# A nanobody against a plasmid stabilization protein from Terriglobia

The surface covered by this nanobody was mostly helical, with a stretch of strand at one side, and it mixed nonpolar side chains with charged ones. It belonged to a plasmid stabilization system protein from Terriglobia, of which the sequence below may be a single domain. All structures and outcomes here came from computation, and none was checked by experiment.

Target sequence: MKIEFLPRAEGDIIRQFRYYLVEQEAPMTAMRFREAVIESVKHLQPHPPIGSLFPGSIPGLRSWPVKGFEMIRIYYFEAPGCLRVVRVLHGKREVRRILKWEE

Starting nanobody: QVQLQESGGGLVQAGGSLRLSCAASGSTQRIFSMGWYRQAPGKQREFVAISHGGDTVAAGSVKGRFTISRDNAKNTVYLQMNSLEPEDTAVYYCNVEFILDEYWGQGTQVTVSA

Predicted complex (target, then binder):
Amino acid sequence: MKIEFLPRAEGDIIRQFRYYLVEQEAPMTAMRFREAVIESVKHLQPHPPIGSLFPGSIPGLRSWPVKGFEMIRIYYFEAPGCLRVVRVLHGKREVRRILKWEE
Amino acid sequence: QVQLQESGGGLVQAGGSLRLSCAASGSTQRIFSMGWYRQAPGKQREFVAISHGGDTVAAGSVKGRFTISRDNAKNTVYLQMNSLEPEDTAVYYCNVEFILDEYWGQGTQVTVSA
């Protein structure tokens, strides 16, 4: 099963990485965050349904916390032969607003 | 696949300068970051500097002496090392990161003599 980060998910990761790297001046935290996202997605890969269903306009959308950064959640769904990461976002309220727009 | 070509290491006297280069080739679309790490004998590999987008950060121990820069057209990162000290003696490694993957150079020796 392939892992795909959609462009907005990549942007989310970049923004959070930059926040740690530049605004917090914490390069080790930034690198740990990137690694944690990867580890969390790889954990989902063999069993995508372990994430919590996120009801909305994207059928089968699920969420999973980033290990060690649990206020940040990975939003993803399973497509044929592929796990697609749609967003990587902080806080549930922000996600409902954002995902309605992507509808 | 990504291939990394490092250059610029060598022997220099304390107070001197060196410039390291690392050129990335192959599948270089969407490089996330490029940076430098170093490992002295008997020590763990440590962070030196990173370039992400237009932003750069250097480790506190080298801040003000080392400057990282990046030429995006050539997918090349540079480390300008000024005011070198014997404690800077190490093998310096280029690191290139993508979202899912990372690549390391073979390392280049920097030796700073008193």
């Amino acid at each position: 099963m392939k892992i795909e980060f959609l462009p907005r998910a990549e942007g989310d990761i970049i923004r959070q990485f930059r926040y740690y790297l530049v605004e917090q001046e914490a390069p080790m935290t930034a690198m740990r965050f990137r690694e944690a996202v990867i580890e969390s997605v790889k954990h989902l890969q063999p069993h995508p349904p372990i994430g919590s269903l996120f009801p909305g306009s994207i059928p089968g959308l699920r969420s999973w916390p980033v290990k060690g950064f649990e206020m940040i959640r990975i939003y993803y769904f399973e497509a044929p032969g592929c796990l697609r990461v749609v967003r990587v976002l902080h806080g549930k309220r922000e996600v409902r607003r954002i995902l309605k727009w992507e509808e | 696949q990504v291939q990394l070509q490092e250059s610029g290491g060598g022997l220099v006297q304390a107070g001197g300068s060196l410039r390291l280069s690392c050129a990335a080739s192959g599948s270089t679309q969407r490089i996330f970051s490029m940076g430098w790490y170093r490992q002295a004998p008997g020590k763990q590999r440590e962070f030196v500097a990173i370039s992400h987008g237009g932003d750069t950060v250097a480790a506190g121990s080298v801040k003000g002496r080392f400057t990282i820069s990046r030429d995006n057209a050539k997918n090349t990162v540079y480390l300008q090392m000024n005011s070198l000290e014997p404690e800077d003696t190490a093998v310096y490694y280029c690191n290139v990161e993508f979202i899912l993957d990372e690549y390391w150079g073979q390392g280049t020796q920097v030796t700073v003599s008193a």

Residues are numbered sequentially along each chain, not by an antibody scheme. In the starting model, the binder's first loop, CDR1, lay against target Glu10, Ile14, Phe17 and Arg34. CDR2 covered target Phe17, Arg18, Leu21, Val22 and Pro27, while CDR3 ran past Arg34 to the strand residues Ile3 and Phe5. The binder's framework met target Pro27 and Met31. A script chose the replacements, all at binder positions, and each trial was compared with the parent sequence, meaning the best design up to that point.

1. Asp55→Glu in CDR2, together with Phe98→Asp in CDR3, was predicted to be neutral. The longer Glu55 kept the salt bridge to target Arg18 but no longer packed against Val22. Binder residues 98 and 101 lost their backbone hydrogen bonds to target Arg34, and framework Phe47 left target Met31. Meanwhile, binder Ile99 gained contact with target Glu10 and Ile14, which may have offset those losses. The parent sequence was kept.

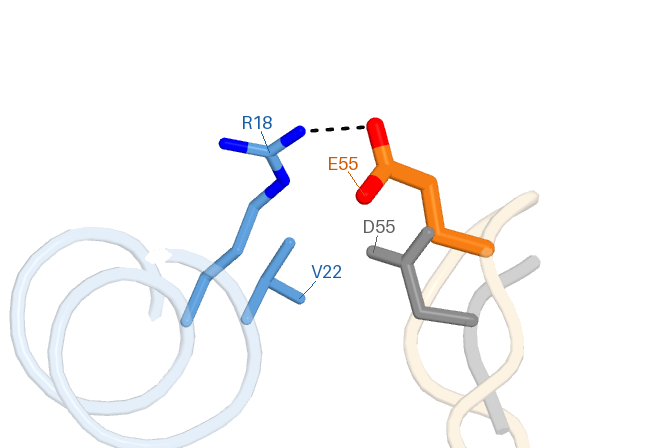
Asp55→Glu beside target Arg18 and Val22, with the old side chain in gray, the new one in orange and target residues in blue. Dashes in these pictures mark polar contacts in a single prediction; only those that persist from model to model count as bonds in the text.

2. Ala58→Tyr in CDR2 and Leu100→Ile in CDR3 left the modelled interface about as good as before. Neither side chain at position 58 made lasting contact with the target. Leu100 had packed against target Ile3 and Phe5; its isomer isoleucine held only Phe5 but added a backbone hydrogen bond to Arg34. Binder Phe47 again lost target Met31. Neither replacement was carried forward.

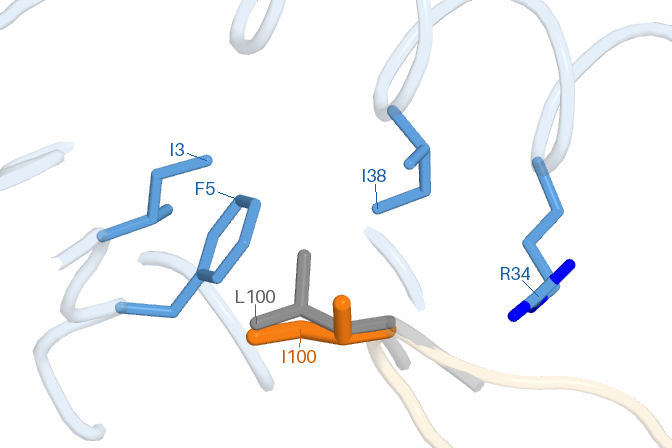
Leu100→Ile with target Ile3, Phe5, Arg34 and Ile38.

3. Arg30→Leu in CDR1 was predicted to destabilize the complex. The arginine had formed a salt bridge with target Glu10, which an uncharged leucine cannot do. The variant could not be placed reliably on the target, so its contacts were unknown, but the missing charge pair was a plausible cause. Arg30 stayed.

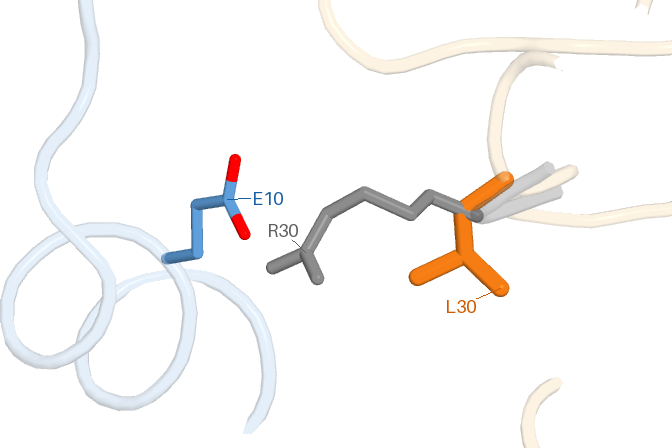
Arg30→Leu near target Glu10.

4. With Ile50→Leu in CDR2 and Leu100→Gly in CDR3, the modelled interface deteriorated. In the parent sequence, Ile50 rested on target Leu21 and Leu100 on target Ile3 and Phe5. No dependable binding arrangement emerged for the variant. Glycine removes a nonpolar side chain and loosens the backbone, while leucine shifts the branch point of isoleucine, so either could have disturbed the fit. Both were discarded.

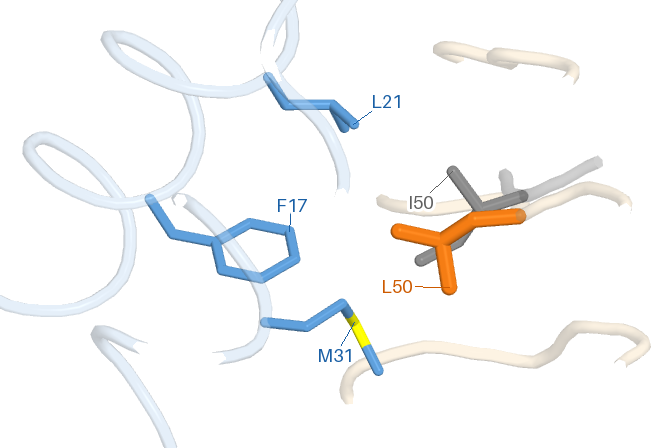
Ile50→Leu among target Phe17, Leu21 and Met31.

5. Phe32→Tyr in CDR1, paired with Ile50→Phe in CDR2, was predicted to be deleterious. Phe32 had lain against target Ile14, Phe17 and Arg34, and Ile50 against Leu21. The variant's position on the target was uncertain. An added hydroxyl may have been hard to bury, or a ring at position 50 too bulky, but the pair could not distinguish these explanations. The parent sequence stood.

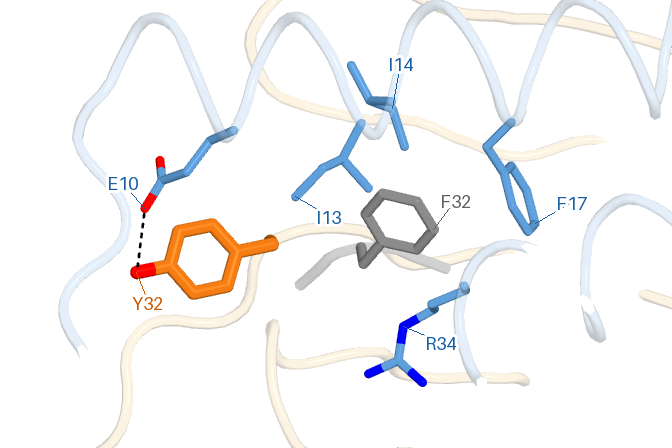
Phe32→Tyr with target Glu10, Ile13, Ile14, Phe17 and Arg34.

6. Two CDR3 replacements, Phe98→Tyr and Leu100→Val, together made no appreciable difference to the predicted complex. Tyr98 preserved the backbone hydrogen bond to target Arg34, a type of contact that needs no particular side chain. The shorter Val100 still reached target Phe5 but not Ile3. As in trial 2, the contact with Ile3 appeared dispensable. Neither replacement was adopted.

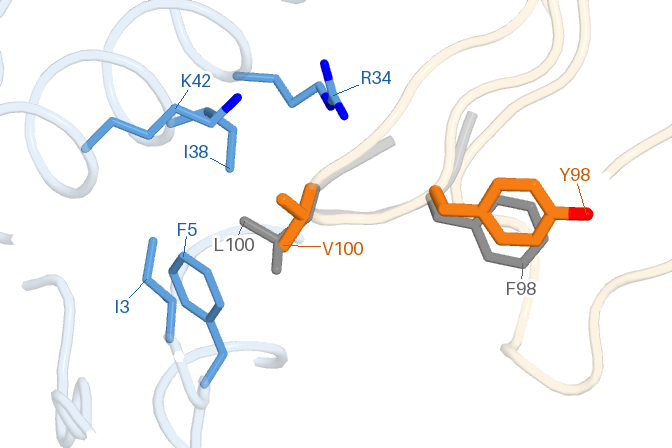
Leu100→Val and Phe98→Tyr with target Ile3, Phe5, Arg34, Ile38 and Lys42.

7. When His52→Phe in CDR2 was combined with Glu102→Ser in CDR3, the modelled interface improved. Histidine had packed against target Phe17 and Leu21, and the more hydrophobic phenylalanine extended this to Ile14 and Arg18. Glu102 had only grazed target Arg34, and serine made no stable contact. The salt bridge from binder Arg30 to target Glu10 was absent from this model. Broader packing at position 52 was the likelier source of the gain, though it was not isolated. Both replacements entered the parent sequence.

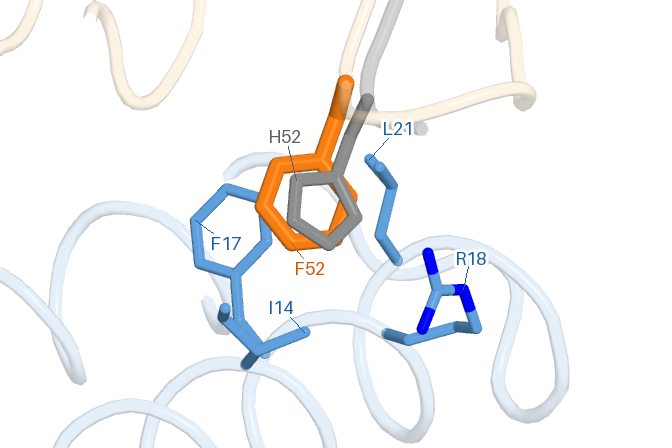
His52→Phe with target Ile14, Phe17, Arg18 and Leu21.

8. Ile50→Phe and Phe52→Trp, both in CDR2, were predicted to destabilize the complex severely. By now Ile50 contacted target Phe17, Leu21 and Met31, and it shared the first two with Phe52. The variant had no trustworthy placement. Enlarging two neighbours that already fitted against the same helix probably overcrowded the site. The parent sequence was retained.

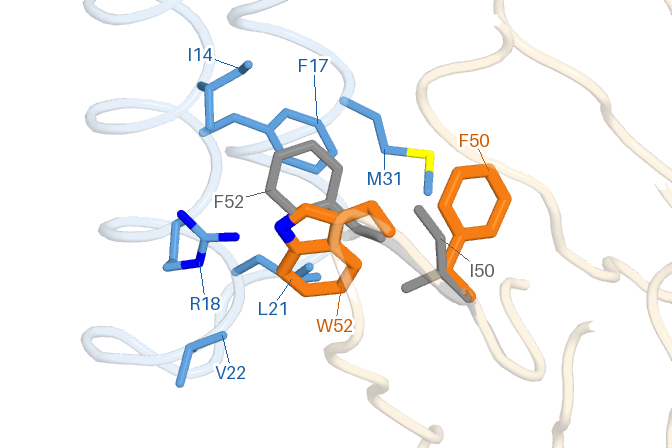
Phe52→Trp and Ile50→Phe, with the variant overlaid on the parent's pose, beside target Ile14, Phe17, Arg18, Leu21, Val22 and Met31.

9. Phe32→Gly in CDR1 with Phe52→Tyr in CDR2 made the modelled interface deteriorate sharply. The two phenylalanines had jointly covered target Ile14 and Phe17, with Phe32 also reaching Ile13 and Arg34, and Phe52 reaching Arg18 and Leu21. The variant could not be docked with confidence. Deleting one ring and adding a polar group to the other presumably spoiled this hydrophobic cover, in unknown proportions. Neither replacement was kept.

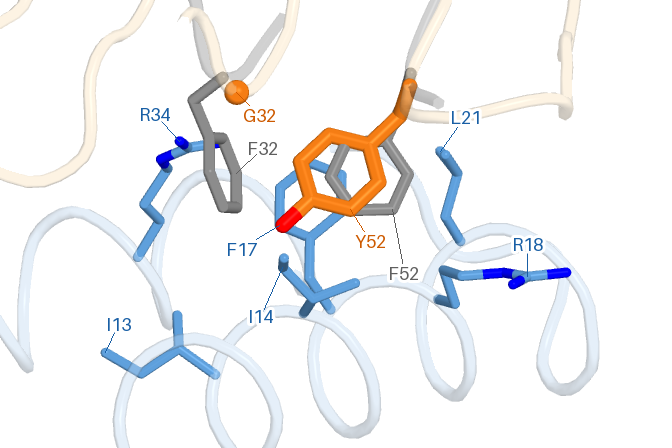
Phe52→Tyr and Phe32→Gly with target Ile13, Ile14, Phe17, Arg18, Leu21 and Arg34.

10. Gln29→Glu in CDR1 was predicted to be beneficial. Neither the amide nor the similarly sized acid made consistent contact with the target, so the contacts did not explain the gain. An effect on loop shape or longer-range electrostatics was conceivable. Glu29 joined the parent sequence.

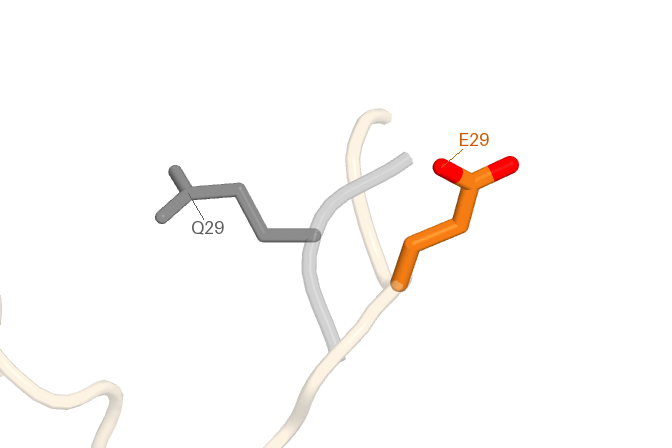
Gln29→Glu, with the preceding binder overlaid on the variant's pose and no target residue near enough to draw.

11. Phe98→Tyr in CDR3, this time alone, was predicted to be deleterious. Its backbone hydrogen bond to target Arg34 survived, but that of binder Asp101 did not. Binder Phe47 also lost target Met31, and binder Asp55 lost target Val22. The same contacts had vanished without a net penalty in trial 1, so they were an incomplete explanation. The contrast with trial 6 suggested that the effect of tyrosine depended on the surrounding sequence. Phe98 remained.

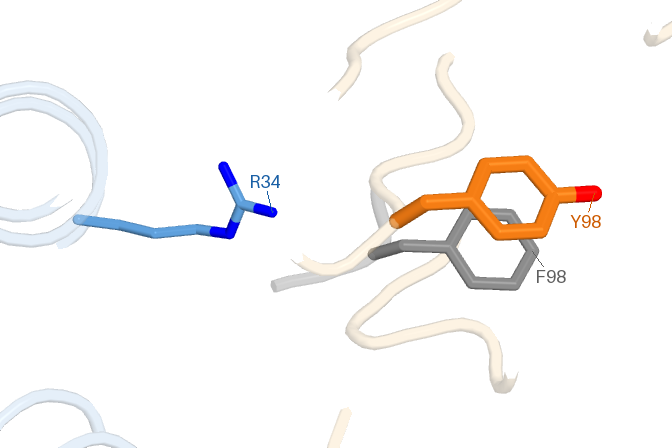
Phe98→Tyr near target Arg34.

12. Phe52→Asp in CDR2 was predicted to destabilize the complex greatly. Whereas the ring had packed against target Ile14, Phe17, Arg18 and Leu21, aspartate retained only Ile14 and formed no salt bridge with Arg18. Binder Asp55 lost target Val22, and binder Asp101 lost its backbone hydrogen bond to target Arg34. This single replacement showed that position 52 mattered, probably because a small, charged group left a nonpolar patch uncovered. It was rejected.

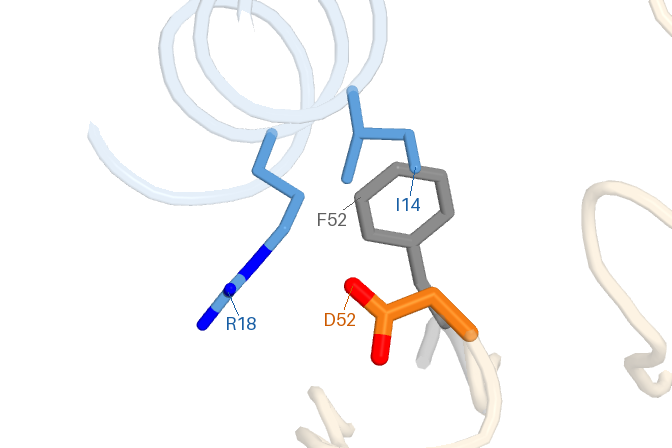
Phe52→Asp beside target Ile14 and Arg18, with the preceding binder overlaid on the variant's pose.

13. Gly53→Gln in CDR2 and Glu97→Ala in CDR3 were together predicted to stabilize the complex. Glu97 had packed against target Arg34 and formed a salt bridge with it, whereas alanine merely brushed it. Glycine had been marginally in touch with target Arg18, and glutamine lightly touched Ile14 as well. Binder Ile99 lost target Glu10. These contacts offered no clear reason for the gain, although the salt bridge evidently could be spared. Both replacements were carried into the parent sequence.

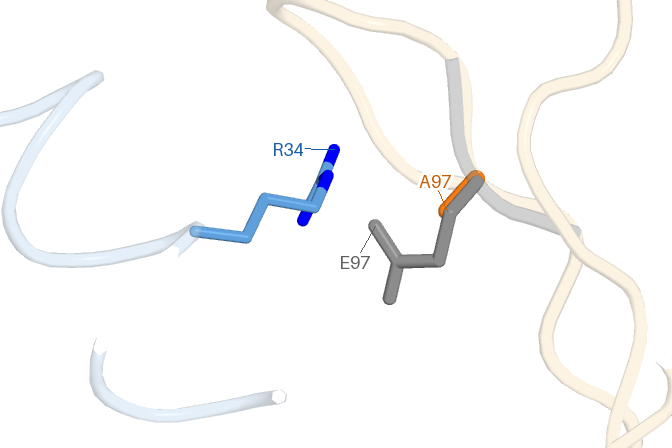
Glu97→Ala beside target Arg34.

14. After Ala58→Tyr alone in CDR2, the modelled interface deteriorated. Position 58 again had no persistent target contact, but binder Phe47 and Ile50 both lost their packing on target Met31. The large ring may have acted indirectly by shifting its neighbours. Since it had been tolerated alongside Leu100→Ile in trial 2, any such cost seemed to depend on context. Ala58 was kept.

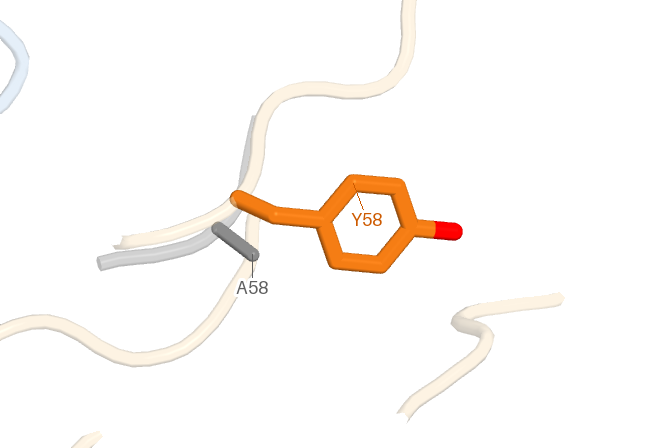
Ala58→Tyr, with no target residue close enough to be shown.

15. Val57→Gly in CDR2 was predicted to be neutral. Valine had packed against target Leu21 and Pro27, which glycine hardly reached. Binder Tyr37 also lost target Met31, and binder Ile50 lost target Leu21. A new hydrogen bond from binder Gln53 to target Arg18 may have compensated for the thinner packing. The parent sequence was unchanged.

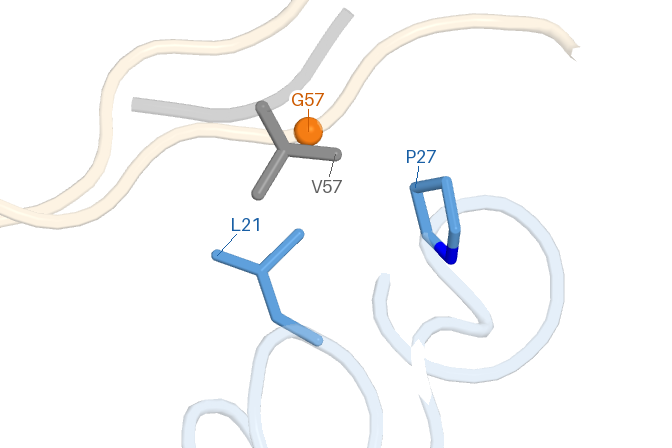
Val57→Gly with target Leu21 and Pro27.

16. The CDR2 pair Ile50→Leu and Phe52→Val was predicted to destabilize the complex. Both new residues still packed against target Phe17 and Leu21, and Val52 kept Arg18, but Leu50 lost Met31 and Val52 lost Ile14. Binder Gln53 gained packing on target Ile14 and a hydrogen bond to Arg18, and binder Ile99 regained target Glu10, without making up the difference. Shape and reach therefore seemed to matter as well as hydrophobicity. Neither replacement was retained.

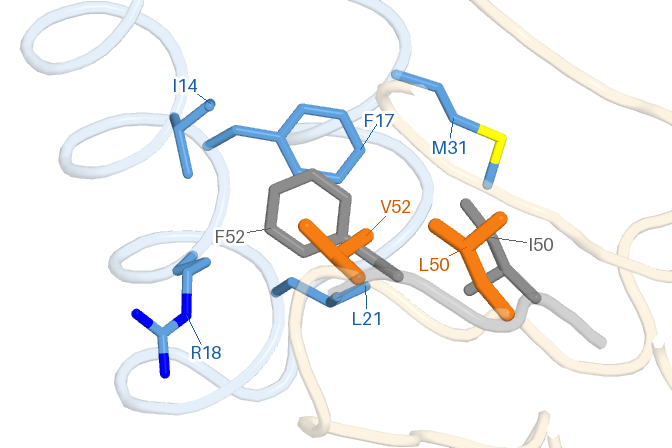
Phe52→Val and Ile50→Leu with target Ile14, Phe17, Arg18, Leu21 and Met31.

The best design was the one from trial 13, carrying Gln29→Glu, His52→Phe, Gly53→Gln, Glu97→Ala and Glu102→Ser. Its modelled interface was confidently placed and greatly improved over the start, and it again included the salt bridge from binder Arg30 to target Glu10.

Final nanobody: QVQLQESGGGLVQAGGSLRLSCAASGSTERIFSMGWYRQAPGKQREFVAISFQGDTVAAGSVKGRFTISRDNAKNTVYLQMNSLEPEDTAVYYCNVAFILDSYWGQGTQVTVSA

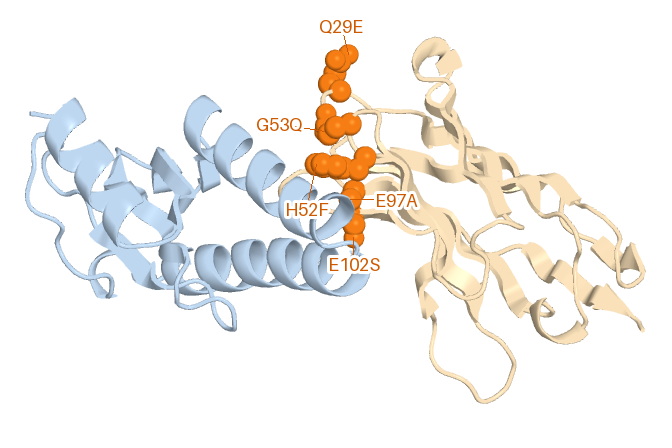
The whole final complex, with the target in pale blue, the binder in pale orange and side chains that differ from the start as orange spheres.

The predictions favored a close-fitting hydrophobic cover over target Ile13, Ile14, Phe17, Leu21 and Met31. Binder Phe32, Ile50 and Phe52 supplied most of it, with framework Tyr37 and Phe47 also meeting target Met31. The evidence was most direct for phenylalanine at position 52. Every variant altering Phe32 or Ile50 also fared worse, though always with a second replacement present. Around this centre, the models favored arginine at binder position 30 opposite target Glu10, and an acid at position 55 paired with target Arg18. Glutamate at position 29 helped for reasons that remained unclear.

The margins appeared more forgiving. Binder Ile99 and Leu100 covered the target strand, with leucine, isoleucine or valine tolerated at position 100, and Val57 could be trimmed. Target Arg34 was held by Phe32 and by backbone hydrogen bonds with binder Phe98 and Asp101, without needing an acid at position 97. The predictions argued against a small or charged residue at position 52, enlarging positions 50 and 52 together, removing the ring at 32 or the charge at 30, and introducing tyrosine alone at 58 or 98.